Designing a nanobody against a Shinella DUF6894 domain-containing protein

Target sequence: MPKFYFHVRTAFTFHRDLEGSVLATMDMARQQAVAAAREILSHSVARGQTIDGRSFEIVNEDGVILEIISFMSAIRRG

Starting nanobody, numbered sequentially along the chain: QVQLVESGGGLVQVGGSLRLSCVVSGSISFIYIIGWYRQAPGKRREMVADIDIFGDADYAGSVKGRFTISRDNAKKTSYLQMNNVKPEDTGVYYCRLTRYGSYWGQGTQVTVSS

Modelled complex:
């Protein structure tokens, strides 16, 4: 099964996912990233923080960026 | 197979300090939000503090200024520094993490003696 890495980018920082997650499909990886982004956003909004410019980078084992999901795009996208 | 193991609980005198630890182990790449909750007998489990992956923390009003949450992402560990403890801080303290759902530890007892 393929392995996906969920790196988190902000305006000032880059948080690398060193362990990765083994998931059956890209759709599952996307759903995981969207769910995580929504949870982080909910937590940040409760504290009154600005969260613009944050995104997940979904990357495969070869280091290829498969998709970039901005945290803002995860809100109300479905 | 994600496990959360709380430690550092015990008996502490009113006005004293105690440091709780929560170690996360198992197949988990990130801990997006980690938090501490507590439950006294006969009461609801309540949020004490939480901290996101960016280091931004939030506190229940009853502990603000007395407790400090921190995390070490490399060790997958969260700490709750409890200062100036009060009798109402008595309870079982649970670690909770959020990463596509919620995971809970088994808890560690804190008893504040008068």
């Amino acid at each position: 099964m393929p392995k996906f890495y969920f790196h988190v980018r902000t305006a000032f920082t880059f948080h690398r996912d060193l362990e990765g997650s083994v998931l059956a499909t890209m759709d599952m990886a996307r759903q995981q990233a969207v769910a995580a982004a929504r949870e982080i956003l909910s937590h940040s909004v409760a504290r009154g923080q600005t969260i613009d410019g944050r995104s997940f980078e979904i990357v495969n084992e070869d280091g290829v960026i498969l998709e970039i999901i901005s945290f803002m795009s995860a809100i109300r996208r479905g | 197979q994600v496990q959360l193991v709380e430690s550092g609980g015990g008996l502490v005198q009113v006005g004293g300090s105690l440091r709780l630890s929560c170690v996360v182990s198992g197949s988990i790449s990130f801990i997006y939000i980690i938090g501490w909750y507590r439950q006294a007998p006969g009461k609801r489990r309540e949020m004490v503090a939480d901290i996101d992956i960016f280091g931004d923390a939030d506190y229940a009003g009853s502990v603000k200024g007395r407790f400090t949450i921190s995390r070490d992402n490399a060790k997958k560990t969260s700490y709750l520094q409890m200062n100036n403890v009060k009798p109402e801080d008595t309870g079982v303290y649970y670690c909770r993490l959020t990463r596509y759902g919620s995971y809970w530890g088994q808890g560690t007892q804190v008893t504040v003696s008068s």

All structures and binding effects here are computed rather than measured, so they may be mistaken.

1. I53L/T98Y/Y100F is predicted to bind more tightly. In CDR2, Ile53 only grazed the target's His15, whereas leucine reaches Val8 and Ile40. In CDR3, Tyr98 adds the target's helical Ala36 to threonine's Glu39 contact, and Phe100 extends from Gln32 to Phe6 and Ala36. Broader nonpolar contact is a plausible cause, though no single swap can take the credit. This mutant becomes the parent sequence.

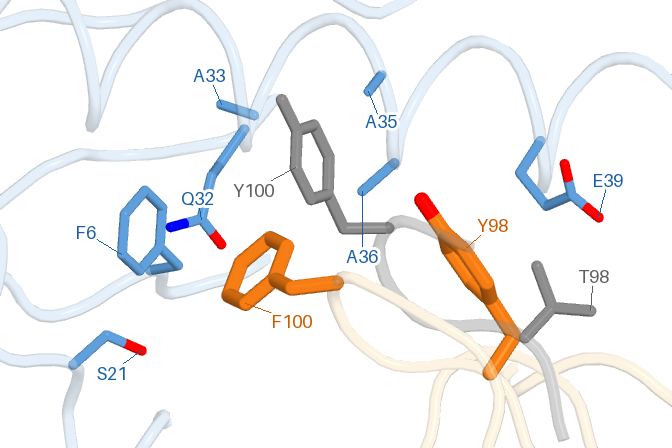
Y100F and T98Y near the target's Phe6, Gln32, Ala36 and Glu39, with old side chains in gray, new ones in orange and target residues in blue. Dashes in these pictures mark polar contacts in a single prediction; the description keeps to bonds found in a majority of the models.

2. D58F leaves predicted affinity about the same. Phenylalanine in CDR2 rests against the target's His43 and Arg47, which aspartate hardly reached. The binder's Ser29 loses a hydrogen bond and its Asp50 some contact with His43, perhaps offsetting the gain. The parent sequence stays.

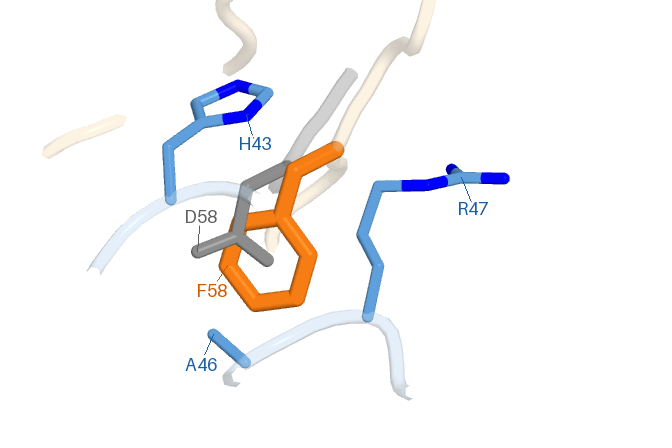
D58F beside the target's His43 and Arg47.

3. F54Y is strongly disfavored by the calculation. Phe54 in CDR2 sits among the target's Val8, Thr10, Ile40, Arg54 and Phe71. The mutant cannot be placed reliably, so any explanation is tentative, but this largely nonpolar site may have neither room nor a partner for a hydroxyl.

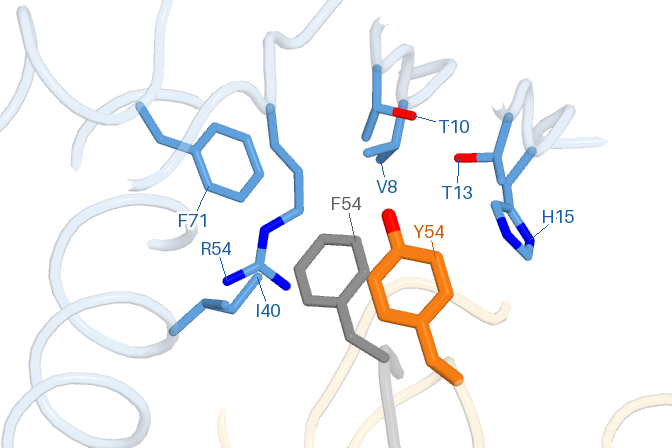
F54Y with the target's Val8, Thr10, Ile40, Arg54 and Phe71.

4. Y98T/R99F/F100Y underperforms in silico. It reverts both CDR3 aromatics that touch the target's Ala36 and removes Arg99, which forms a salt bridge with the target's Asp17. With the binding geometry uncertain, the loss cannot be traced to a particular swap.

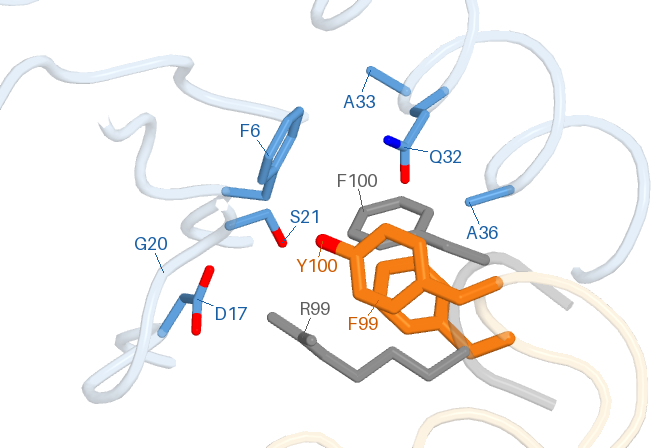
R99F and F100Y laid onto the parent's pose, near the target's Phe6, Asp17, Gln32 and Ala36.

5. With F30L, predicted affinity increases. Phe30 in CDR1 lay against the target's Val8 and His15, while leucine touches His15 and Asp17. The binder's Leu53 now also reaches His15, and its Ser29 trades a hydrogen bond with the backbone of the target's Glu19 for one with the side chain. A smaller hydrophobic residue may let its neighbors settle better. This is the new parent sequence.

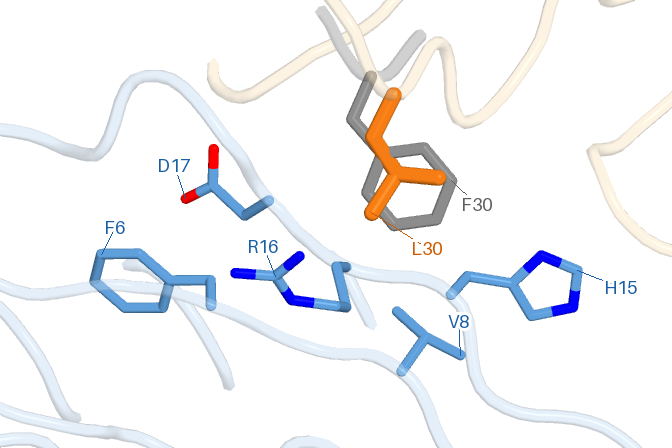
F30L near the target's Val8, His15 and Asp17.

6. The predicted effect of L30Q is negative. Glutamine still touches the target's Asp17 and makes a hydrogen bond to the His15 backbone, but gives up leucine's nonpolar contact with that histidine. The bond probably does not repay the cost of pulling an amide out of water.

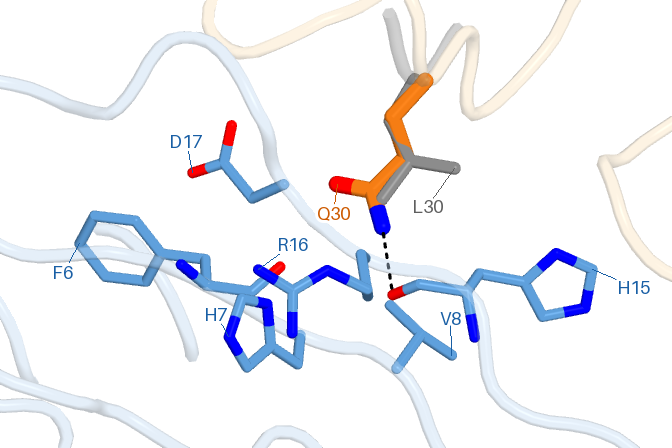
L30Q alongside the target's His15, Arg16 and Asp17.

7. Y98H is predicted to bind much more weakly. Histidine forms a hydrogen bond with the target's Glu39 but no longer covers Ala36. The binder also loses the salt bridge from its Arg96 to Glu39 and the contact from its Leu53 to Ile40. A smaller, more polar ring seems a poor substitute on this helix.

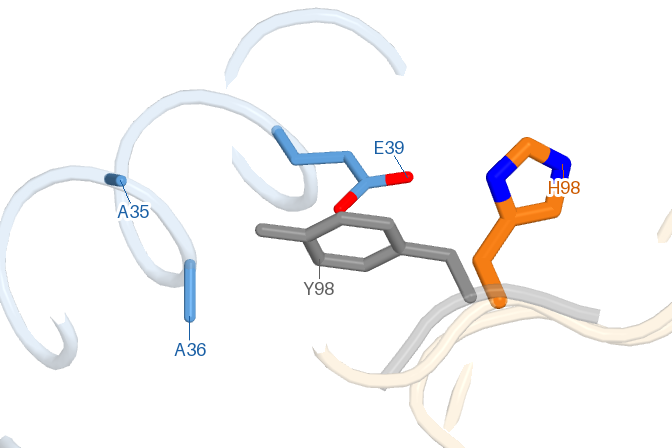
Y98H facing the target's Ala35, Ala36 and Glu39.

8. Predicted affinity decreases sharply for I28L/D50R/Y98R. Arg98 forms a salt bridge with the target's Glu39, but the binder's Arg96 loses its own, and the tyrosine's contact with Ala36 goes too. Arg50 in CDR2 lacks aspartate's hydrogen bond to the target's His43. These losses apparently outweigh a new backbone hydrogen bond from Leu28 in CDR1 to the target's Glu19.

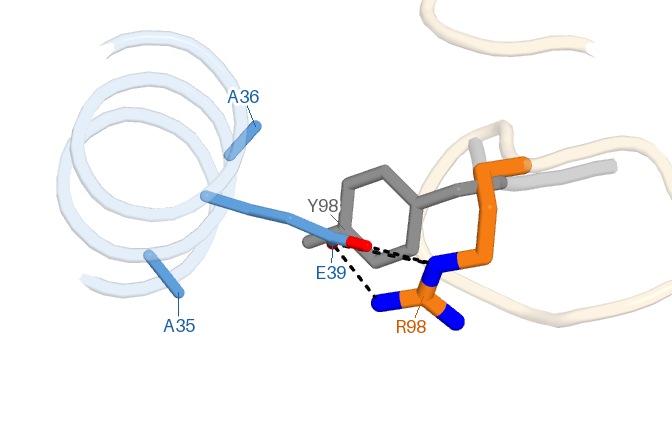
Y98R with the target's Ala35, Ala36 and Glu39.

9. I28T/I33K/D56E is disfavored by the calculation. Thr28 remains at the fringe, and Glu56 in CDR2 preserves the salt bridge to the target's Arg54. The larger change is in CDR1, where Ile33 lay across the target's Glu39, Ile40 and His43, and lysine engages only Glu39. Its salt bridge and hydrogen bond may not make up for the lost packing, though the swaps are not separated.

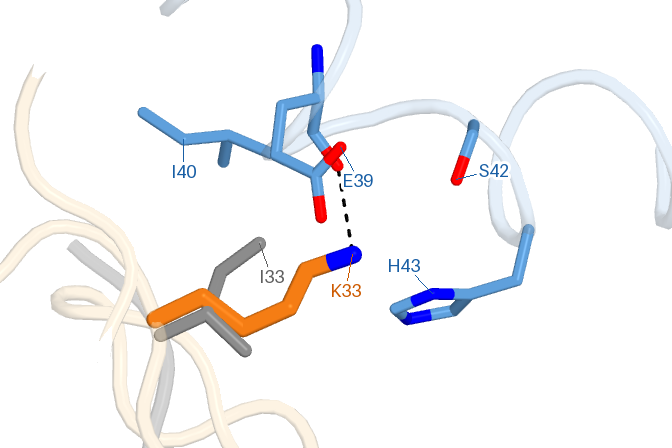
I33K next to the target's Glu39, Ile40 and His43.

10. I33Y/L53W/D56M underperforms badly in silico. Tyr33 gains a hydrogen bond to the target's Glu39 but leaves Ile40, and Trp53 keeps only Val8 of leucine's partners. Met56 exchanges the salt bridge with the target's Arg54 for contacts with Arg47 and Gln49. The binder's Tyr32 and Phe54 also lose contacts, suggesting that the bulky rings disturb the fit.

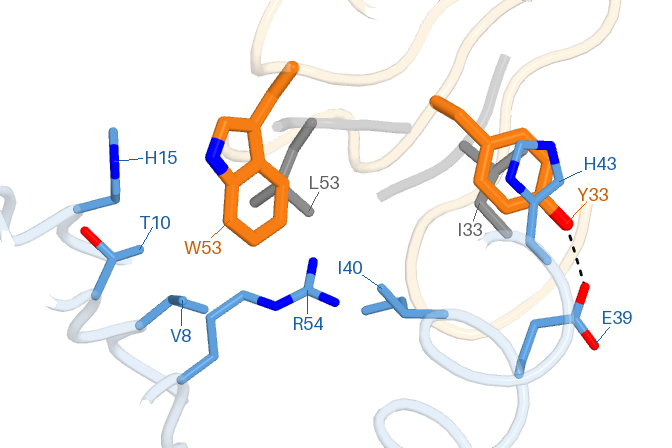
I33Y and L53W among the target's Val8, His15, Glu39, Ile40 and His43.

11. For Y32L/D58N/Y98G, the predicted effect is strongly negative. Leu32 in CDR1 retains tyrosine's contacts with the target's Ala36, Ile40 and Phe56, and Asn58 adds a hydrogen bond to His43. Gly98, with no side chain, leaves the target's Ala36 and scarcely meets Glu39. That missing ring is the likeliest culprit.

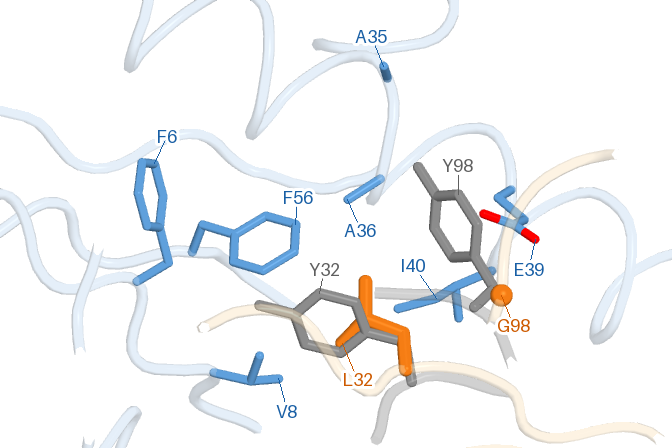
Y32L and Y98G near the target's Ala36, Glu39, Ile40 and Phe56.

12. F54G is predicted to bind more weakly. Glycine makes no lasting contact where the ring filled the space between the target's Val8, Thr10, Ile40, Arg54 and Phe71. The binder's Asp52 finds a salt bridge with Arg54, but both it and Leu53 slip off Ile40. The drop is milder than with tyrosine, so a vacancy may cost less here than an ill-fitting hydroxyl.

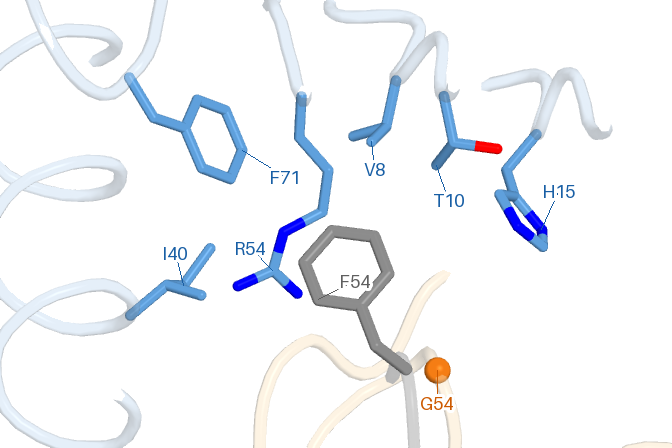
F54G with the target's Val8, Thr10, Ile40, Arg54 and Phe71.

13. The calculation strongly disfavors S27R/L53Y/D58E. Ser27 in CDR1 and Asp58 had only glancing contacts, whereas Leu53 nestled against the target's Val8, His15 and Ile40. Tyrosine could crowd that spot, as tryptophan may have, but no dependable model of the complex emerges to support this.

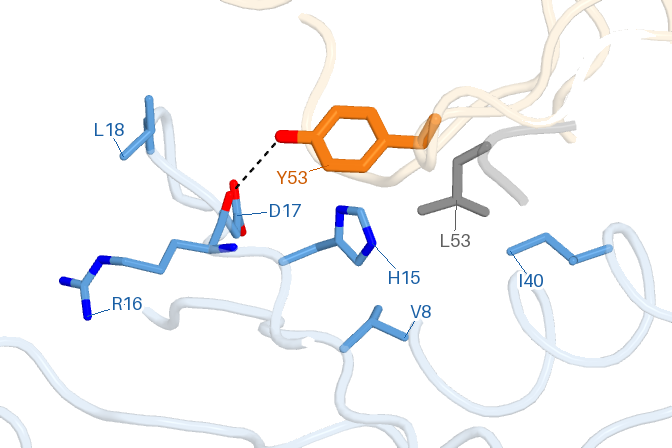
L53Y near the target's Val8, His15 and Ile40.

14. With Y98G alone, predicted affinity decreases steeply. The contact with the target's Ala36 disappears, that with Glu39 fades, and the binder's Leu53 comes away from Ile40. Removing this tyrosine is thus enough for a loss as large as that of mutant 11, which leaves the effect of Y32L and D58N unresolved.

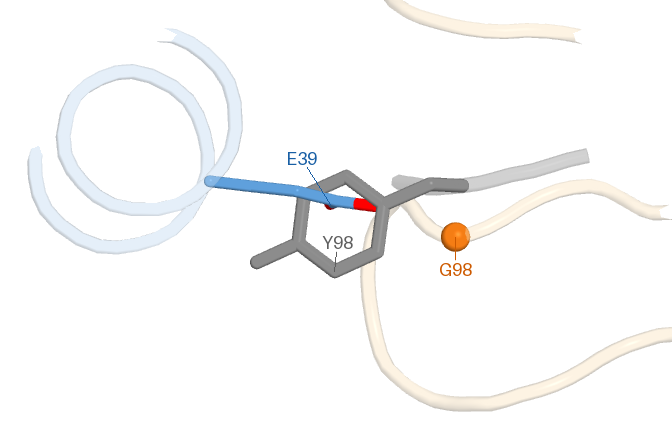
Y98G by the target's Glu39, with the old binder laid onto the new pose.

15. I28V/Y32R/D50G falls far behind the parent sequence in silico. It puts a charge where Tyr32 met the target's hydrophobic Ala36, Ile40 and Phe56, and removes Asp50's hydrogen bond to the target's His43. Either could be costly, but the mutant's placement is too uncertain to tell.

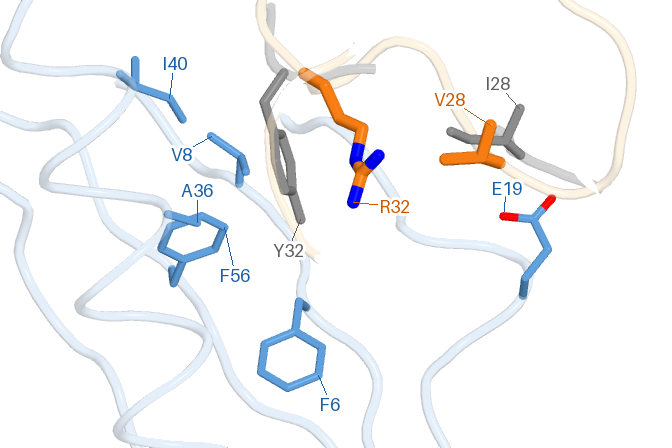
Y32R and I28V laid onto the parent's pose, near the target's Glu19, Ala36, Ile40 and Phe56.

16. The predicted effect of I33T is roughly neutral. Threonine loses the target's His43, but keeps Ile40 and adds a hydrogen bond to Glu39. Unlike lysine and tyrosine, it shares isoleucine's compact, branched shape, which may be why it is tolerated. The parent sequence keeps Ile33.

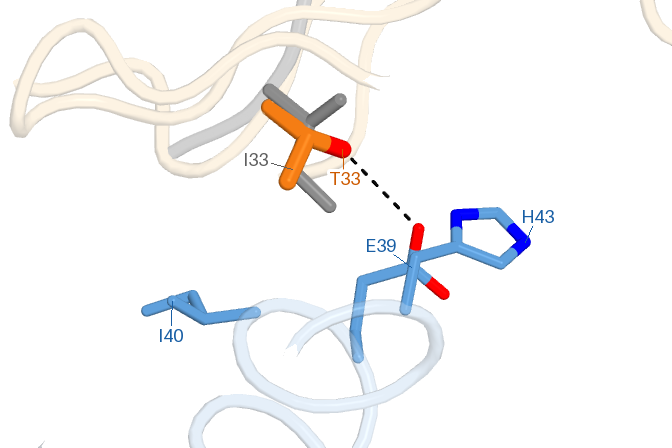
I33T beside the target's Glu39, Ile40 and His43.

17. I28D/L53V/Y98V is predicted to bind far more weakly. Val53 reaches the target's His15 but not Val8 or Ile40, and Val98 touches Glu39 but not Ala36. Both valines look too short for their sites. Asp28 gains a backbone hydrogen bond to the target's Glu19, evidently not enough to compensate.

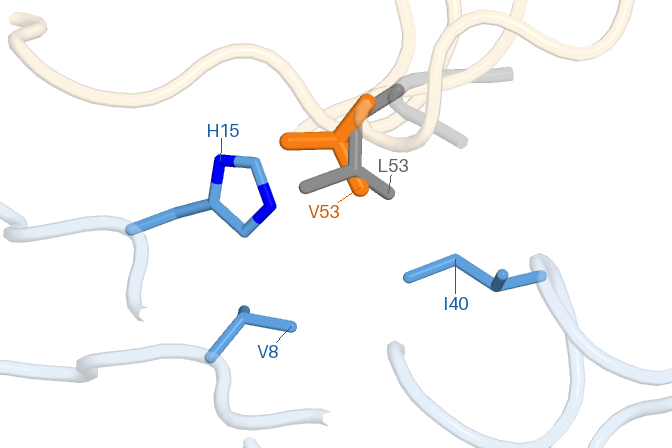
L53V with the target's Val8, His15 and Ile40.

18. D56Q/D58F/R99S outperforms the parent sequence in silico by a wide margin. Gln56 gives up the salt bridge to the target's Arg54 and instead lies along the loop at Gln49 and Thr50, hydrogen bonding to the threonine's backbone and side chain. Phe58 leans on the target's Arg47. Ser99 makes no persistent contact, and the target's Asp17, formerly paired with Arg99, now bonds to the binder's Ser29. D58F was neutral alone in an earlier parent, so the other swaps or the combination probably account for the gain. All three are kept.

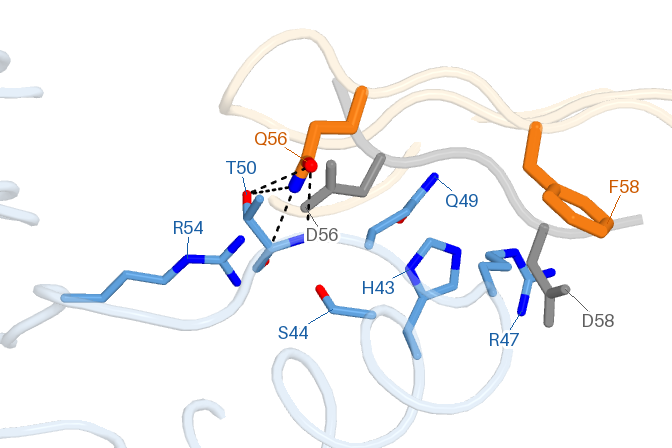
D56Q and D58F near the target's Arg47, Gln49, Thr50 and Arg54.

The best design overall is mutant 18, which carries F30L/I53L/D56Q/D58F/T98Y/R99S/Y100F. It has a confidently modelled interface and is predicted to bind far more tightly than the starting nanobody.

Final sequence: QVQLVESGGGLVQVGGSLRLSCVVSGSISLIYIIGWYRQAPGKRREMVADIDLFGQAFYAGSVKGRFTISRDNAKKTSYLQMNNVKPEDTGVYYCRLYSFGSYWGQGTQVTVSS

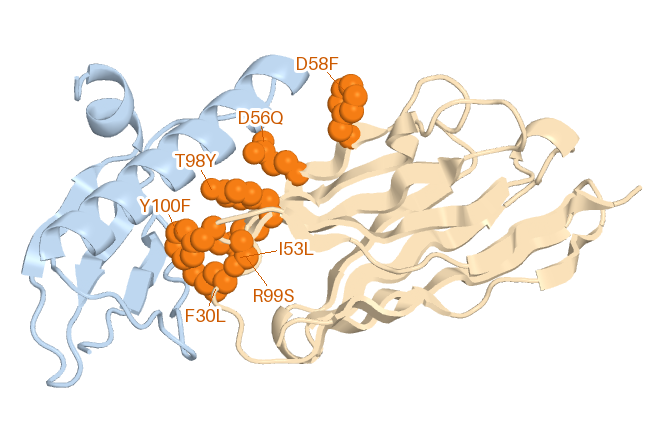
The final complex, with the target in pale blue, the binder in pale orange and side chains that differ from the start as orange spheres.

Against this target, the predictions favor closely fitted hydrophobic side chains with polar contacts around them. On the target's helix, they favor tyrosine at binder position 98, across Ala36 and Glu39, with Phe100 beside it reaching Phe6 and Gln32. Around the target's Val8 and His15, they favor leucine at binder positions 30 and 53 and phenylalanine at 54. The binder's Tyr32 covers the target's Ile40 and Phe56, and position 33 accepts a compact isoleucine or threonine.

The preferred polar arrangement has the binder's Asp50 against the target's His43 and Arg47, Gln56 against Thr50, and Ser27 and Ser29 against Glu19 and Asp17. Gln56, Phe58 and Ser99 are supported as a set.

The calculations argue against tyrosine or glycine at binder position 54, glutamine at 30, and histidine or glycine at 98. Less directly, since the swaps came in groups, they discourage large rings or valine at 53 and positive charges at 32, 33, 50 and 98. A new hydrogen bond or salt bridge seldom improves predicted binding here when it costs a well-fitted nonpolar contact.